# Refining a Two-Helix Minibinder Against a Response Regulator Receiver Protein

A single tyrosine marks this binding site. It sits on a loop, while nearly everything around it belongs to helices, and it offers a binder a broad aromatic ring with a polar edge. The rest of the surface mixes small alanines and greasy leucine and isoleucine side chains with glutamine, glutamate, arginine and histidine. A good partner therefore has to satisfy both nonpolar and polar neighbors.

The target is a response regulator receiver protein from Burkholderiales, and the binder is a 94-residue minibinder. The structures and binding effects described here were all computed, not measured, so experiments could turn out differently.

Target sequence: MDQKDISISVRVFIADDSSLIRERVASMLGASAMTIVGQAETPQDSIEGILAVYPDVVVLDVQLEGGSGLQVLRAIRHAAPDIAFVVFSNSSDPGYRKRYLGAGADGFLDKTHEFDQLAQAVFNASQHTDY

Starting binder sequence: SEKERIRAEIARLEEELEKLVEILRKLLKQILKVQSKIAEAEAMVEAGINVEENKEKIRKLEAILMKLYKKLKVIADKLQAVFIRIEELEERLQ

The predicted pose of the binder on its target:
């Protein structure tokens, strides 16, 4: 067993209001030796859960139950700026990509075409918060 | 016993944690409401509706939001400190 793999298990929080998507993300990341430390469907539950478990990376949907992922991103960037965000969206609207990256997201992926890139994006995001 | 004192301290910290979480939930309701009002005003500006009035509204709401974010940071730091302390004490029970 590689000591490096044990010491760098990435802790991931999933904020998405689709149980199917959360299951698929968890399966993908579990196969990549990442740990799902929490999940939530609403902006409030997401912010509360993120601050309670303090993950390395949040996988964030643009649409949440009762609000938007941008609400979560902006609040956490002020409260816990070392937590990284990979936005995972059904929408390829260039406006969403610009808005979320401009607000400080560390990555932006399209669920339809880039699902298989999620584990790499999460790993990259967990490493890029340094400098 | 020492283990009884540790368990009592964990119980006191869990009670503090519960109070912090309640404060956090109330604060988050305020933050989310202000964020939504800003988004509405921003949409009005983009649509060219009452632009100067909505820009002033955004400025005032952003000032309020920044104060709320400062409170969120304080609560977040306190939550983390309490979690760390509980974890330390739980290790001593093992």
């Amino acid at each position: 067993m590689d000591q490096k793999d044990i010491s760098i298990s990435v802790r991931v929080f999933i904020a998405d209001d689709s149980s199917l998507i959360r299951e698929r993300v968890a399966s993908m990341l579990g196969a990549s030796a990442m740990t799902i430390v929490g999940q939530a469907e609403t902006p409030q539950d997401s912010i509360e859960g993120i601050l309670a478990v303090y993950p390395d990376v949040v996988v964030l949907d643009v649409q949440l139950e009762g609000g938007s992922g941008l609400q979560v991103l902006r609040a956490i960037r002020h409260a816990a700026p070392d937590i990284a965000f990979v936005v995972f969206s059904n929408s390829s609207d260039p406006g969403y990509r610009k808005r979320y990256l401009g607000a400080g997201a560390d990555g932006f992926l399209d669920k339809t075409h880039e699902f298989d890139q999620l584990a790499q994006a999460v790993f990259n995001a967990s490493q890029h918060t340094d400098y | 016993s020492e283990k009884e004192r540790i368990r009592a301290e964990i119980a006191r910290l869990e009670e503090e944690l519960e109070k912090l979480v309640e404060i956090l939930r109330k604060l988050l309701k305020q933050i989310l409401k202000v964020q939504s009002k800003i988004a509405e005003a921003e949409a009005m500006v983009e649509a060219g509706i009452n632009v100067e009035e909505n820009k002033e509204k955004i400025r005032k709401l952003e000032a309020i939001l920044m104060k709320l974010y400062k409170k969120l940071k304080v609560i977040a730091d306190k939550l983390q400190a309490v979690f760390i302390r509980i974890e330390e004490l739980e290790e001593r029970l093992q």

The tyrosine is the target's Y54. Two binder helices covered the site in the starting model. On helix 1, L24, R25, L28, L32 and Q35 ran along the target's P43, Q44, I47, E48 and Q71. On helix 2, M66, Y69, L72, A76, Q80 and F83 faced the target's L51, A52, Y54, A75, H78 and A79. Each variant below was built on the running best at that point, beginning with this design.

## L28E/L72H/Q80D

Computationally, the binder carrying L28E/L72H/Q80D bound far less favorably than the running best, so the starting design stayed in place. L28, on helix 1, had rested against the target's Q44, I47 and E48. L72, on helix 2, had covered L51, A75 and A79, and Q80, further along that helix, had touched Y54. The model could not place the new side chains reliably. One plausible factor is charge, since E28 would bring an acid toward the target's acidic E48, but the three substitutions were never separated.

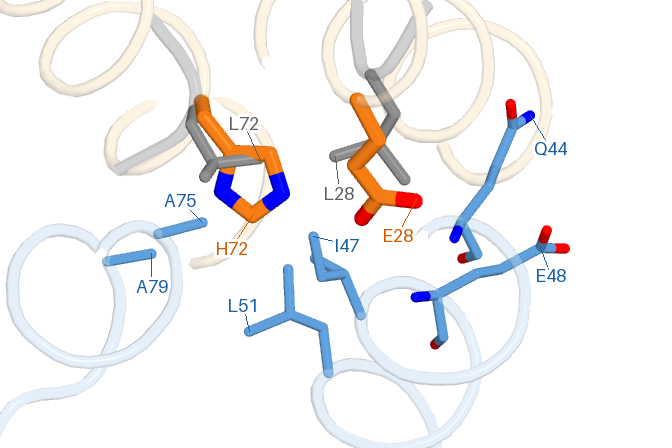
L28E and L72H laid onto the earlier design's pose, with the old side chains in gray, the new ones in orange and the target's Q44, I47, E48, L51, A75 and A79 in blue. Here and below, any dashes link polar atoms that lie close in one sampled model; the text goes by what most predictions agree on, which may be fewer bonds.

## Q35H

Note re Q35H: this single substitution was predicted to weaken affinity for the target greatly, and it was not kept. Q35 lies on helix 1, where its side chain hydrogen-bonded to the backbone of the target's Q71 and also rested against that residue. With histidine there, no dependable placement emerged. Histidine is polar too, so loss of polarity does not account for the result, and the contacts leave it unexplained.

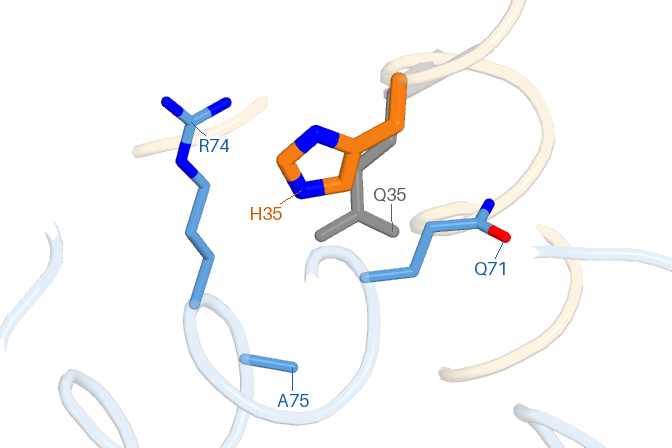
Q35H laid onto the earlier design's pose, near the target's Q71, R74 and A75.

## L24A

Against the running best, L24A likely lost on binding, by a plain margin, and the starting design was retained. L24, on helix 1, had lain against the target's E48. Alanine made no lasting contact there. Elsewhere, the model also lost L28's contact with Q44 and L72's contact with A75. The likeliest reason is size: alanine is much smaller than leucine and leaves less surface to bury.

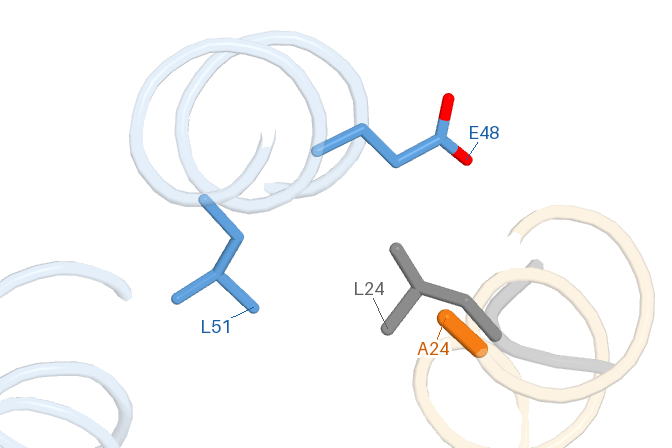
L24A beside the target's E48 and L51.

## Q80H

The Q80H variant's engagement with the target likely intensified, and by a large amount, so H80 was carried forward. This helix 2 position faced the target's Y54 before and after the change. What differed was the character of the contact, with an aromatic ring replacing a flexible amide side chain. Ring-to-ring contact with tyrosine may suit this spot, although the contact list alone does not show why the predicted gain was so large.

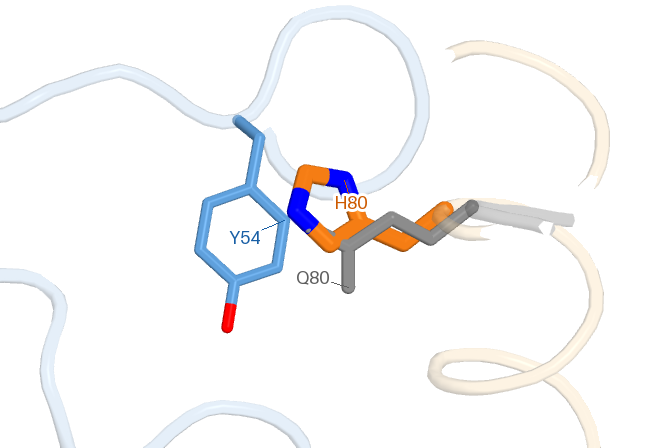
Q80H facing the target's Y54.

## L28I/M66K/H80N

If L28I/M66K/H80N was introduced into the binder, binding to the target was predicted to weaken greatly; the running best, with H80, was unchanged. On helix 1, I28 kept all of its predecessor's contacts with the target's Q44, I47 and E48, and the backbones of R25 and K29 gained hydrogen bonds to Q44. The losses were on helix 2. K66 no longer held the target's H78 as M66 had, and N80 no longer held Y54 as H80 had. Giving up the aromatic ring at position 80 may have contributed, but this combination cannot divide the blame.

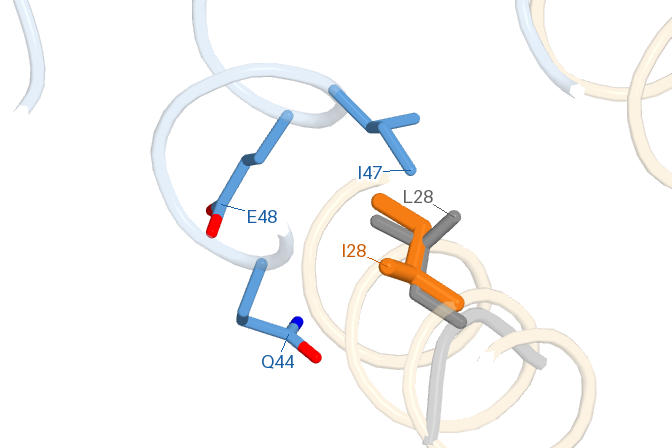
L28I against the target's Q44, I47 and E48.

## L24Y/S36G/H80I

The affinity of the L24Y/S36G/H80I variant, set against the running best, came out far behind in the predictions, and none of the three was adopted. L24 had rested on the target's E48 and H80 on Y54, while S36, on helix 1, had only grazed Q71. None of the replacements settled into a trustworthy position. Isoleucine is greasy but not aromatic, so it could not preserve a ring contact with Y54; whether that drove the result is unresolved with three changes made together.

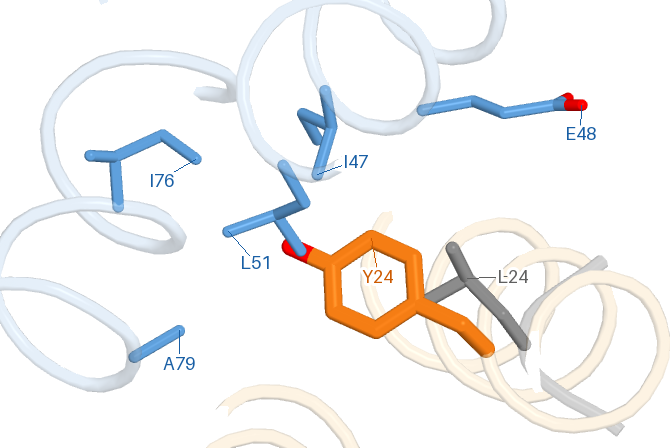
L24Y laid onto the earlier design's pose, near the target's I47, E48, L51, I76 and A79.

## L79Q

Computationally, the binder carrying L79Q bound favorably compared with the running best, a plain improvement, and Q79 joined H80 in the design. L79, on helix 2, had made only slight contact with the target's L51. The glutamine side chain instead formed a hydrogen bond to the backbone of L51. Elsewhere, the backbone of R25 gained a hydrogen bond to Q44, while L24 gave up its contact with E48 and L28 its contact with Q44. The likely benefit is that a polar side chain could use a polar backbone group that leucine could not.

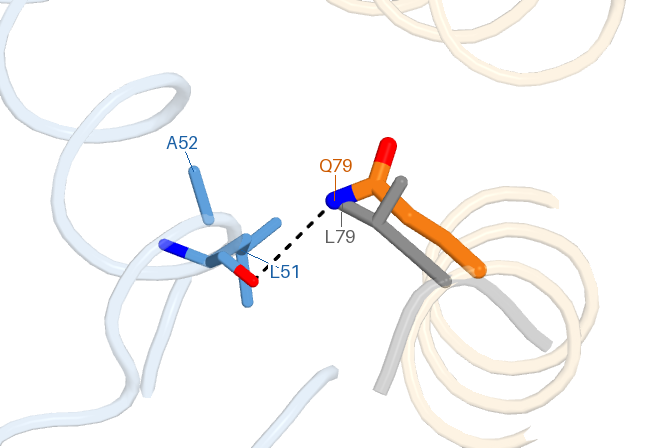
L79Q beside the target's L51 and A52.

## R25K

Note re R25K: it was predicted to leave affinity for the target about as it was, and the running best kept its arginine. R25, on helix 1, paired its positive charge with the target's E48 in a salt bridge and rested against the same residue, while its backbone hydrogen-bonded to Q44. K25 retained the backbone bond and the contact with E48, but the modelled salt bridge was gone. Lysine is still positively charged, which may be enough beside an acidic residue.

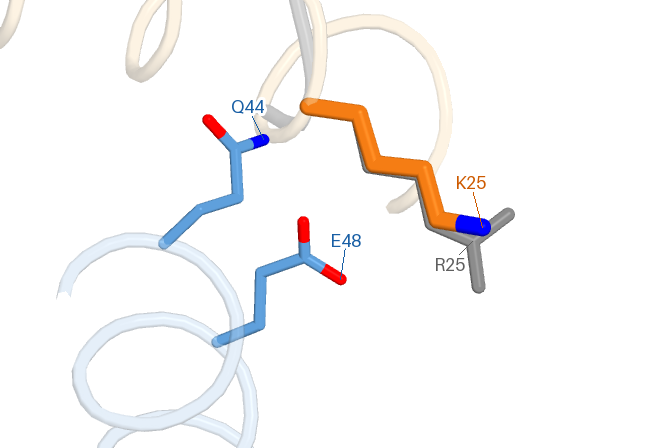
R25K beside the target's Q44 and E48.

## L24M/R25S/L32F

Against the running best, L24M/R25S/L32F likely lost on binding, by a plain margin, and was set aside. All three positions are on helix 1. M24 touched the target's E48 as well as L51, where L24 had touched only L51. F32 kept contact with P43, Q44 and Q71 and added I47, but the backbone hydrogen bond from position 32 to Q71 disappeared. S25 bonded to Q44 yet lost every contact with E48, and Q35 let go of Q71's backbone and its packing there. Serine is short and uncharged, a possible weakness opposite E48, though the three effects remain entangled.

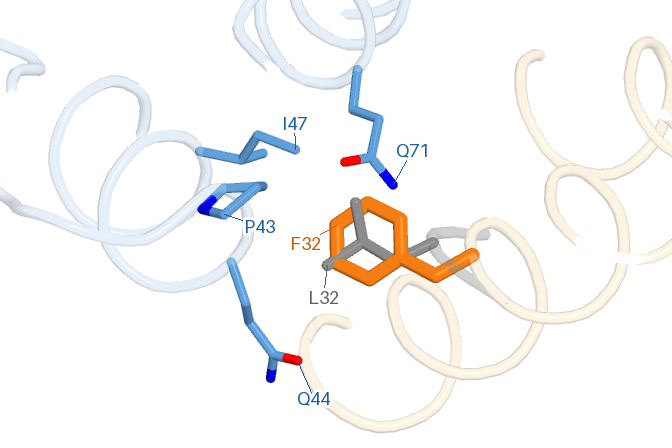
L32F near the target's P43, Q44, I47 and Q71.

## L72A

The L72A variant's engagement with the target likely faded, and sharply, so L72 stayed. In the running best this helix 2 leucine lay against the target's A75 and A79. Alanine kept no stable contact with either, and a hydrogen bond between Q35 and Q71 was lost as well. Size is the simplest explanation: the target's alanines are themselves small, so a short binder side chain probably leaves the space between them poorly filled.

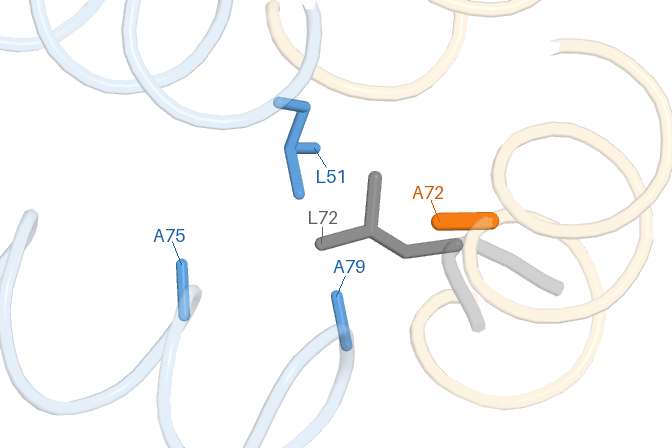
L72A near the target's L51, A75 and A79.

## M66S

If M66S was introduced into the binder, binding to the target was predicted to stay about the same, and M66 was left in place. M66, on helix 2, had rested on the target's H78. Serine, shorter and polar, made no steady contact, and K73 also lost its touch on A79. Little predicted cost followed, which suggests that the contact with H78 contributed little here.

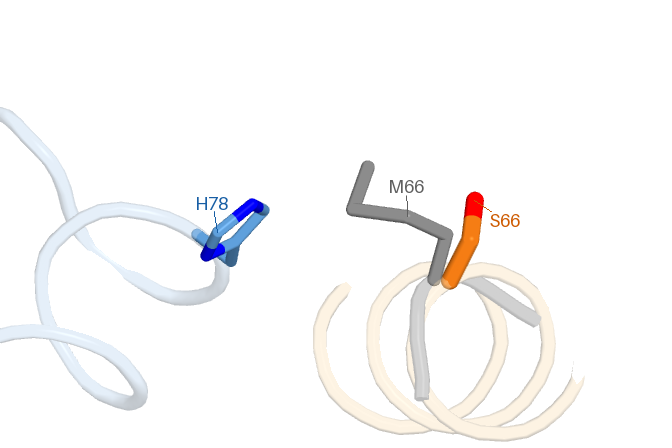
M66S beside the target's H78.

## L32Y/Q35I/L72I

The affinity of the L32Y/Q35I/L72I variant, set against the running best, came out far behind in the modelling, and the design was not updated. L32 had covered the target's P43, Q44 and Q71, with a backbone hydrogen bond to Q71. Q35 had bonded to Q71 through both its backbone and its side chain, and L72 had sat on A75 and A79. The new side chains had no reliable placement. I35 cannot make the side-chain hydrogen bonds of glutamine, a possible contributor that this combination does not isolate.

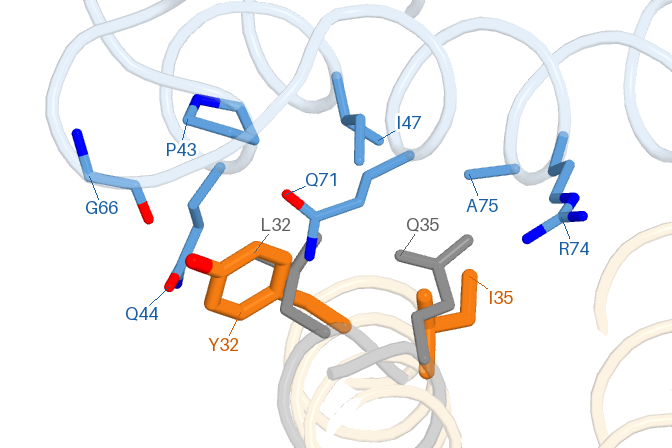
L32Y and Q35I near the target's P43, Q44, I47, G66, Q71, R74 and A75.

## Q35L

Computationally, the binder carrying Q35L bound unfavorably compared with the running best, a plain setback, and Q35 was retained. L35 still rested against the target's Q71, and L28 regained contact with Q44. What vanished were the hydrogen bonds from position 35 to Q71. Leucine resembles glutamine in size but has no polar group, so the missing hydrogen bonds are the likely reason.

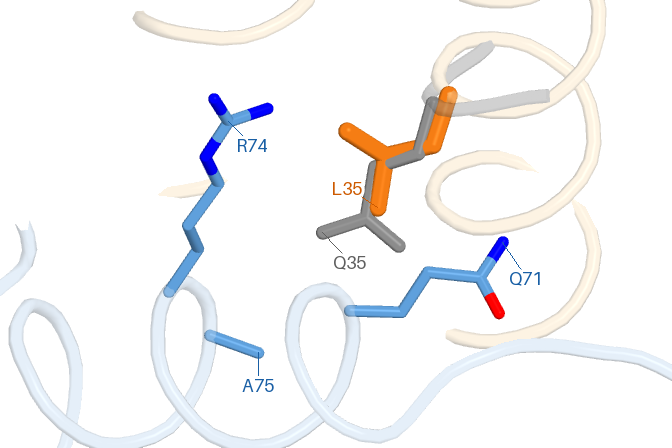
Q35L beside the target's Q71, R74 and A75.

## R25L/Q35D/Y69F

Note re R25L/Q35D/Y69F: the combination was predicted to weaken affinity for the target greatly, and it was not carried forward. L25 still touched the target's E48 but lost the salt bridge and the backbone hydrogen bond to Q44. D35 exchanged its bonds with Q71 for a salt bridge with R74. On helix 2, F69 kept Y69's contacts with A75 and H78 and added R74, while L32 lost P43. An uncharged residue opposite E48 and the lost bonds to Q71 may both have hurt, but their shares are unknown.

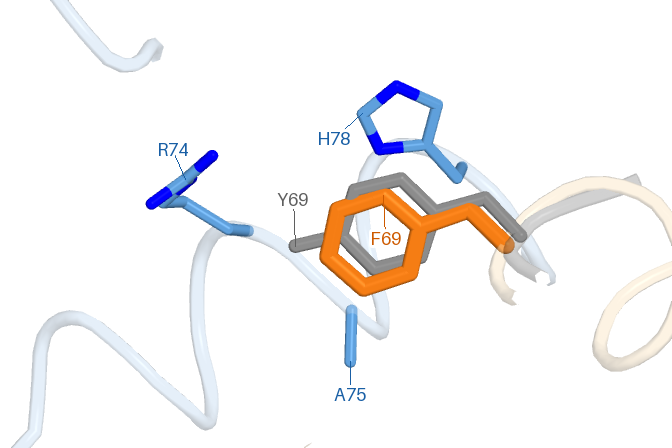
Y69F against the target's R74, A75 and H78.

## R25H

Against the running best, R25H likely tied on binding, so the arginine remained. H25 lost the salt bridge with the target's E48 but hydrogen-bonded to both E48 and Q44, still rested on E48, and kept its backbone bond to Q44. K73 lost its contact with A79. Histidine is another polar side chain able to interact with an acid, which may explain why the exchange came out even.

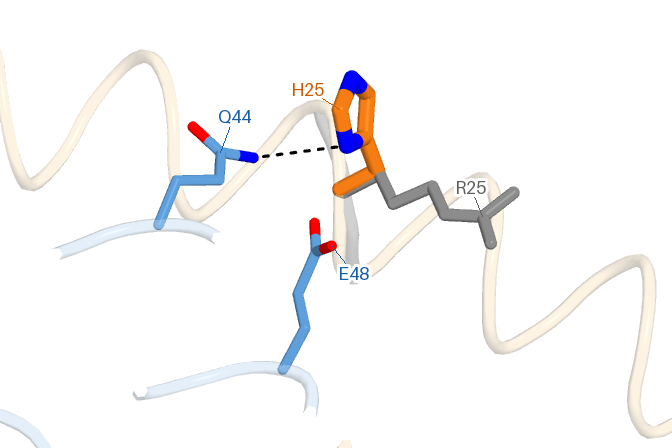
R25H beside the target's Q44 and E48.

## L32E

The L32E variant's engagement with the target likely faded, and by a large amount, so L32 was kept. The leucine's contacts with the target's P43, Q44 and Q71 shrank to a glancing touch on Q44. R25's backbone bond to Q44 and a hydrogen bond between Q35 and Q71 were also lost. The binder's E62 gained a salt bridge with R74, evidently without making up the difference. A charged side chain is probably a poor replacement for a nonpolar one in this spot.

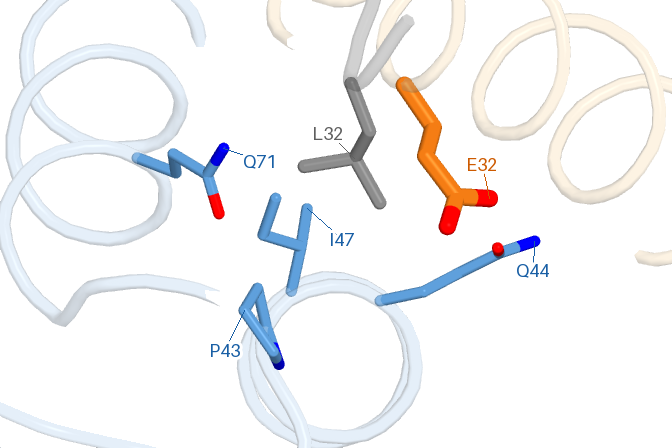
L32E near the target's P43, Q44, I47 and Q71.

## L28H

If L28H was introduced into the binder, binding to the target was predicted to weaken greatly, and L28 stayed in the running best. The leucine had been resting on the target's I47 and E48. Histidine could not be placed with confidence. Its greater polarity may suit I47 poorly, an idea that rests on general chemistry, not on a resolved contact.

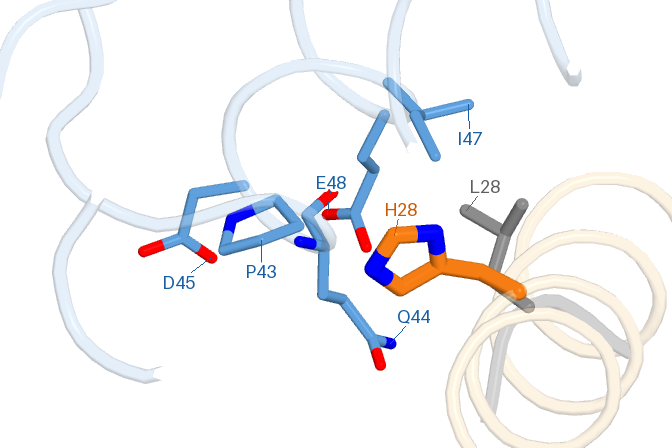
L28H laid onto the earlier design's pose, near the target's P43, Q44, D45, I47 and E48.

## E16R/L28I/F83L

The affinity of the E16R/L28I/F83L variant, set against the running best, came out plainly ahead in the predictions, and all three substitutions were carried forward. On helix 1, I28 kept the target's I47 and E48 and regained Q44, while the backbone of K29 gained a hydrogen bond to Q44. On helix 2, L83 rested on A52, where F83 had made no steady contact in the running best. Position 16, on helix 1, touched nothing on the target before or after. Two nonpolar side chains with good contacts offer a reasonable explanation, but the gain cannot be assigned to any one change.

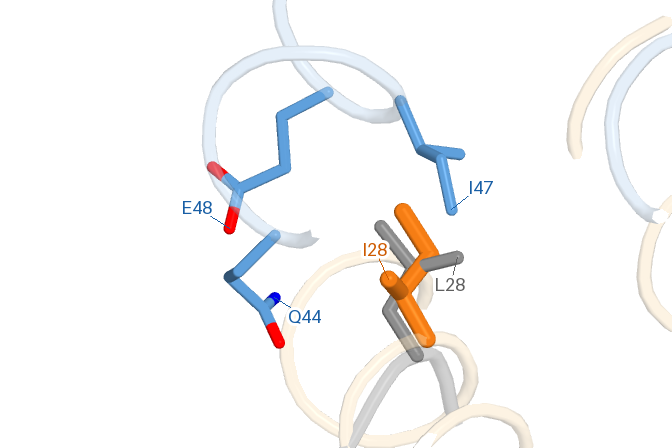
L28I against the target's Q44, I47 and E48.

## The design that emerged

The overall best was this last variant, which carried E16R, L28I, L79Q, Q80H and F83L relative to the start. It was predicted to bind far better than the starting design, with a confidently modelled interface.

Final binder sequence: SEKERIRAEIARLEERLEKLVEILRKLIKQILKVQSKIAEAEAMVEAGINVEENKEKIRKLEAILMKLYKKLKVIADKQHAVLIRIEELEERLQ

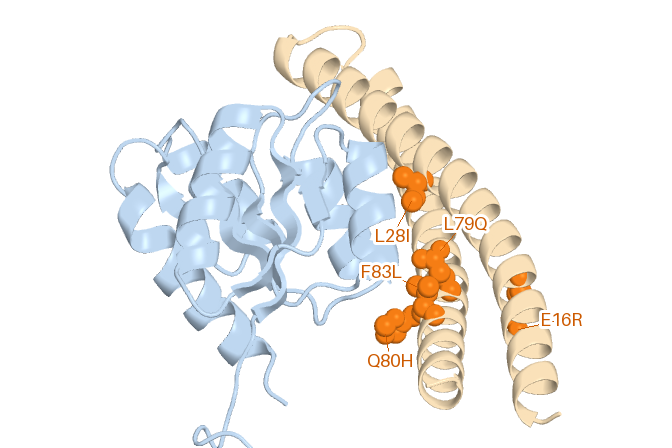
The whole final complex, with the target in pale blue, the binder in pale orange and the side chains that differ from the start as orange spheres.

## What this target wants from a binder

The predictions favor a nonpolar stripe along helix 1. Position 28 needs a nonpolar side chain over the target's I47 and E48: leucine and isoleucine both held the contacts, whereas histidine alone was costly. Position 32 favors leucine over glutamate, with larger aromatic replacements tested only in losing combinations. Position 24 favors more bulk than alanine.

Polar chemistry matters beside that stripe. Position 35 favors glutamine, whose side chain bonds to Q71; both histidine and leucine fared worse on their own. Position 25, facing E48, tolerated arginine, lysine or histidine about equally, so the salt bridge itself appears dispensable. Serine and leucine there appeared only in losing combinations.

On helix 2, position 72 favors leucine to cover A75 and A79, and alanine is best avoided. Position 79 favors glutamine, which reaches the backbone of L51, and position 80 favors histidine against Y54. Leucine at position 83 looks promising over A52, though it was tested only alongside other changes. Position 66 seems more forgiving, since serine cost little, but lysine remains unresolved.

Overall, the predictions favor filling the nonpolar surface, matching polar groups where the target offers them, and avoiding acids in the nonpolar stripe or small side chains where leucine provides cover.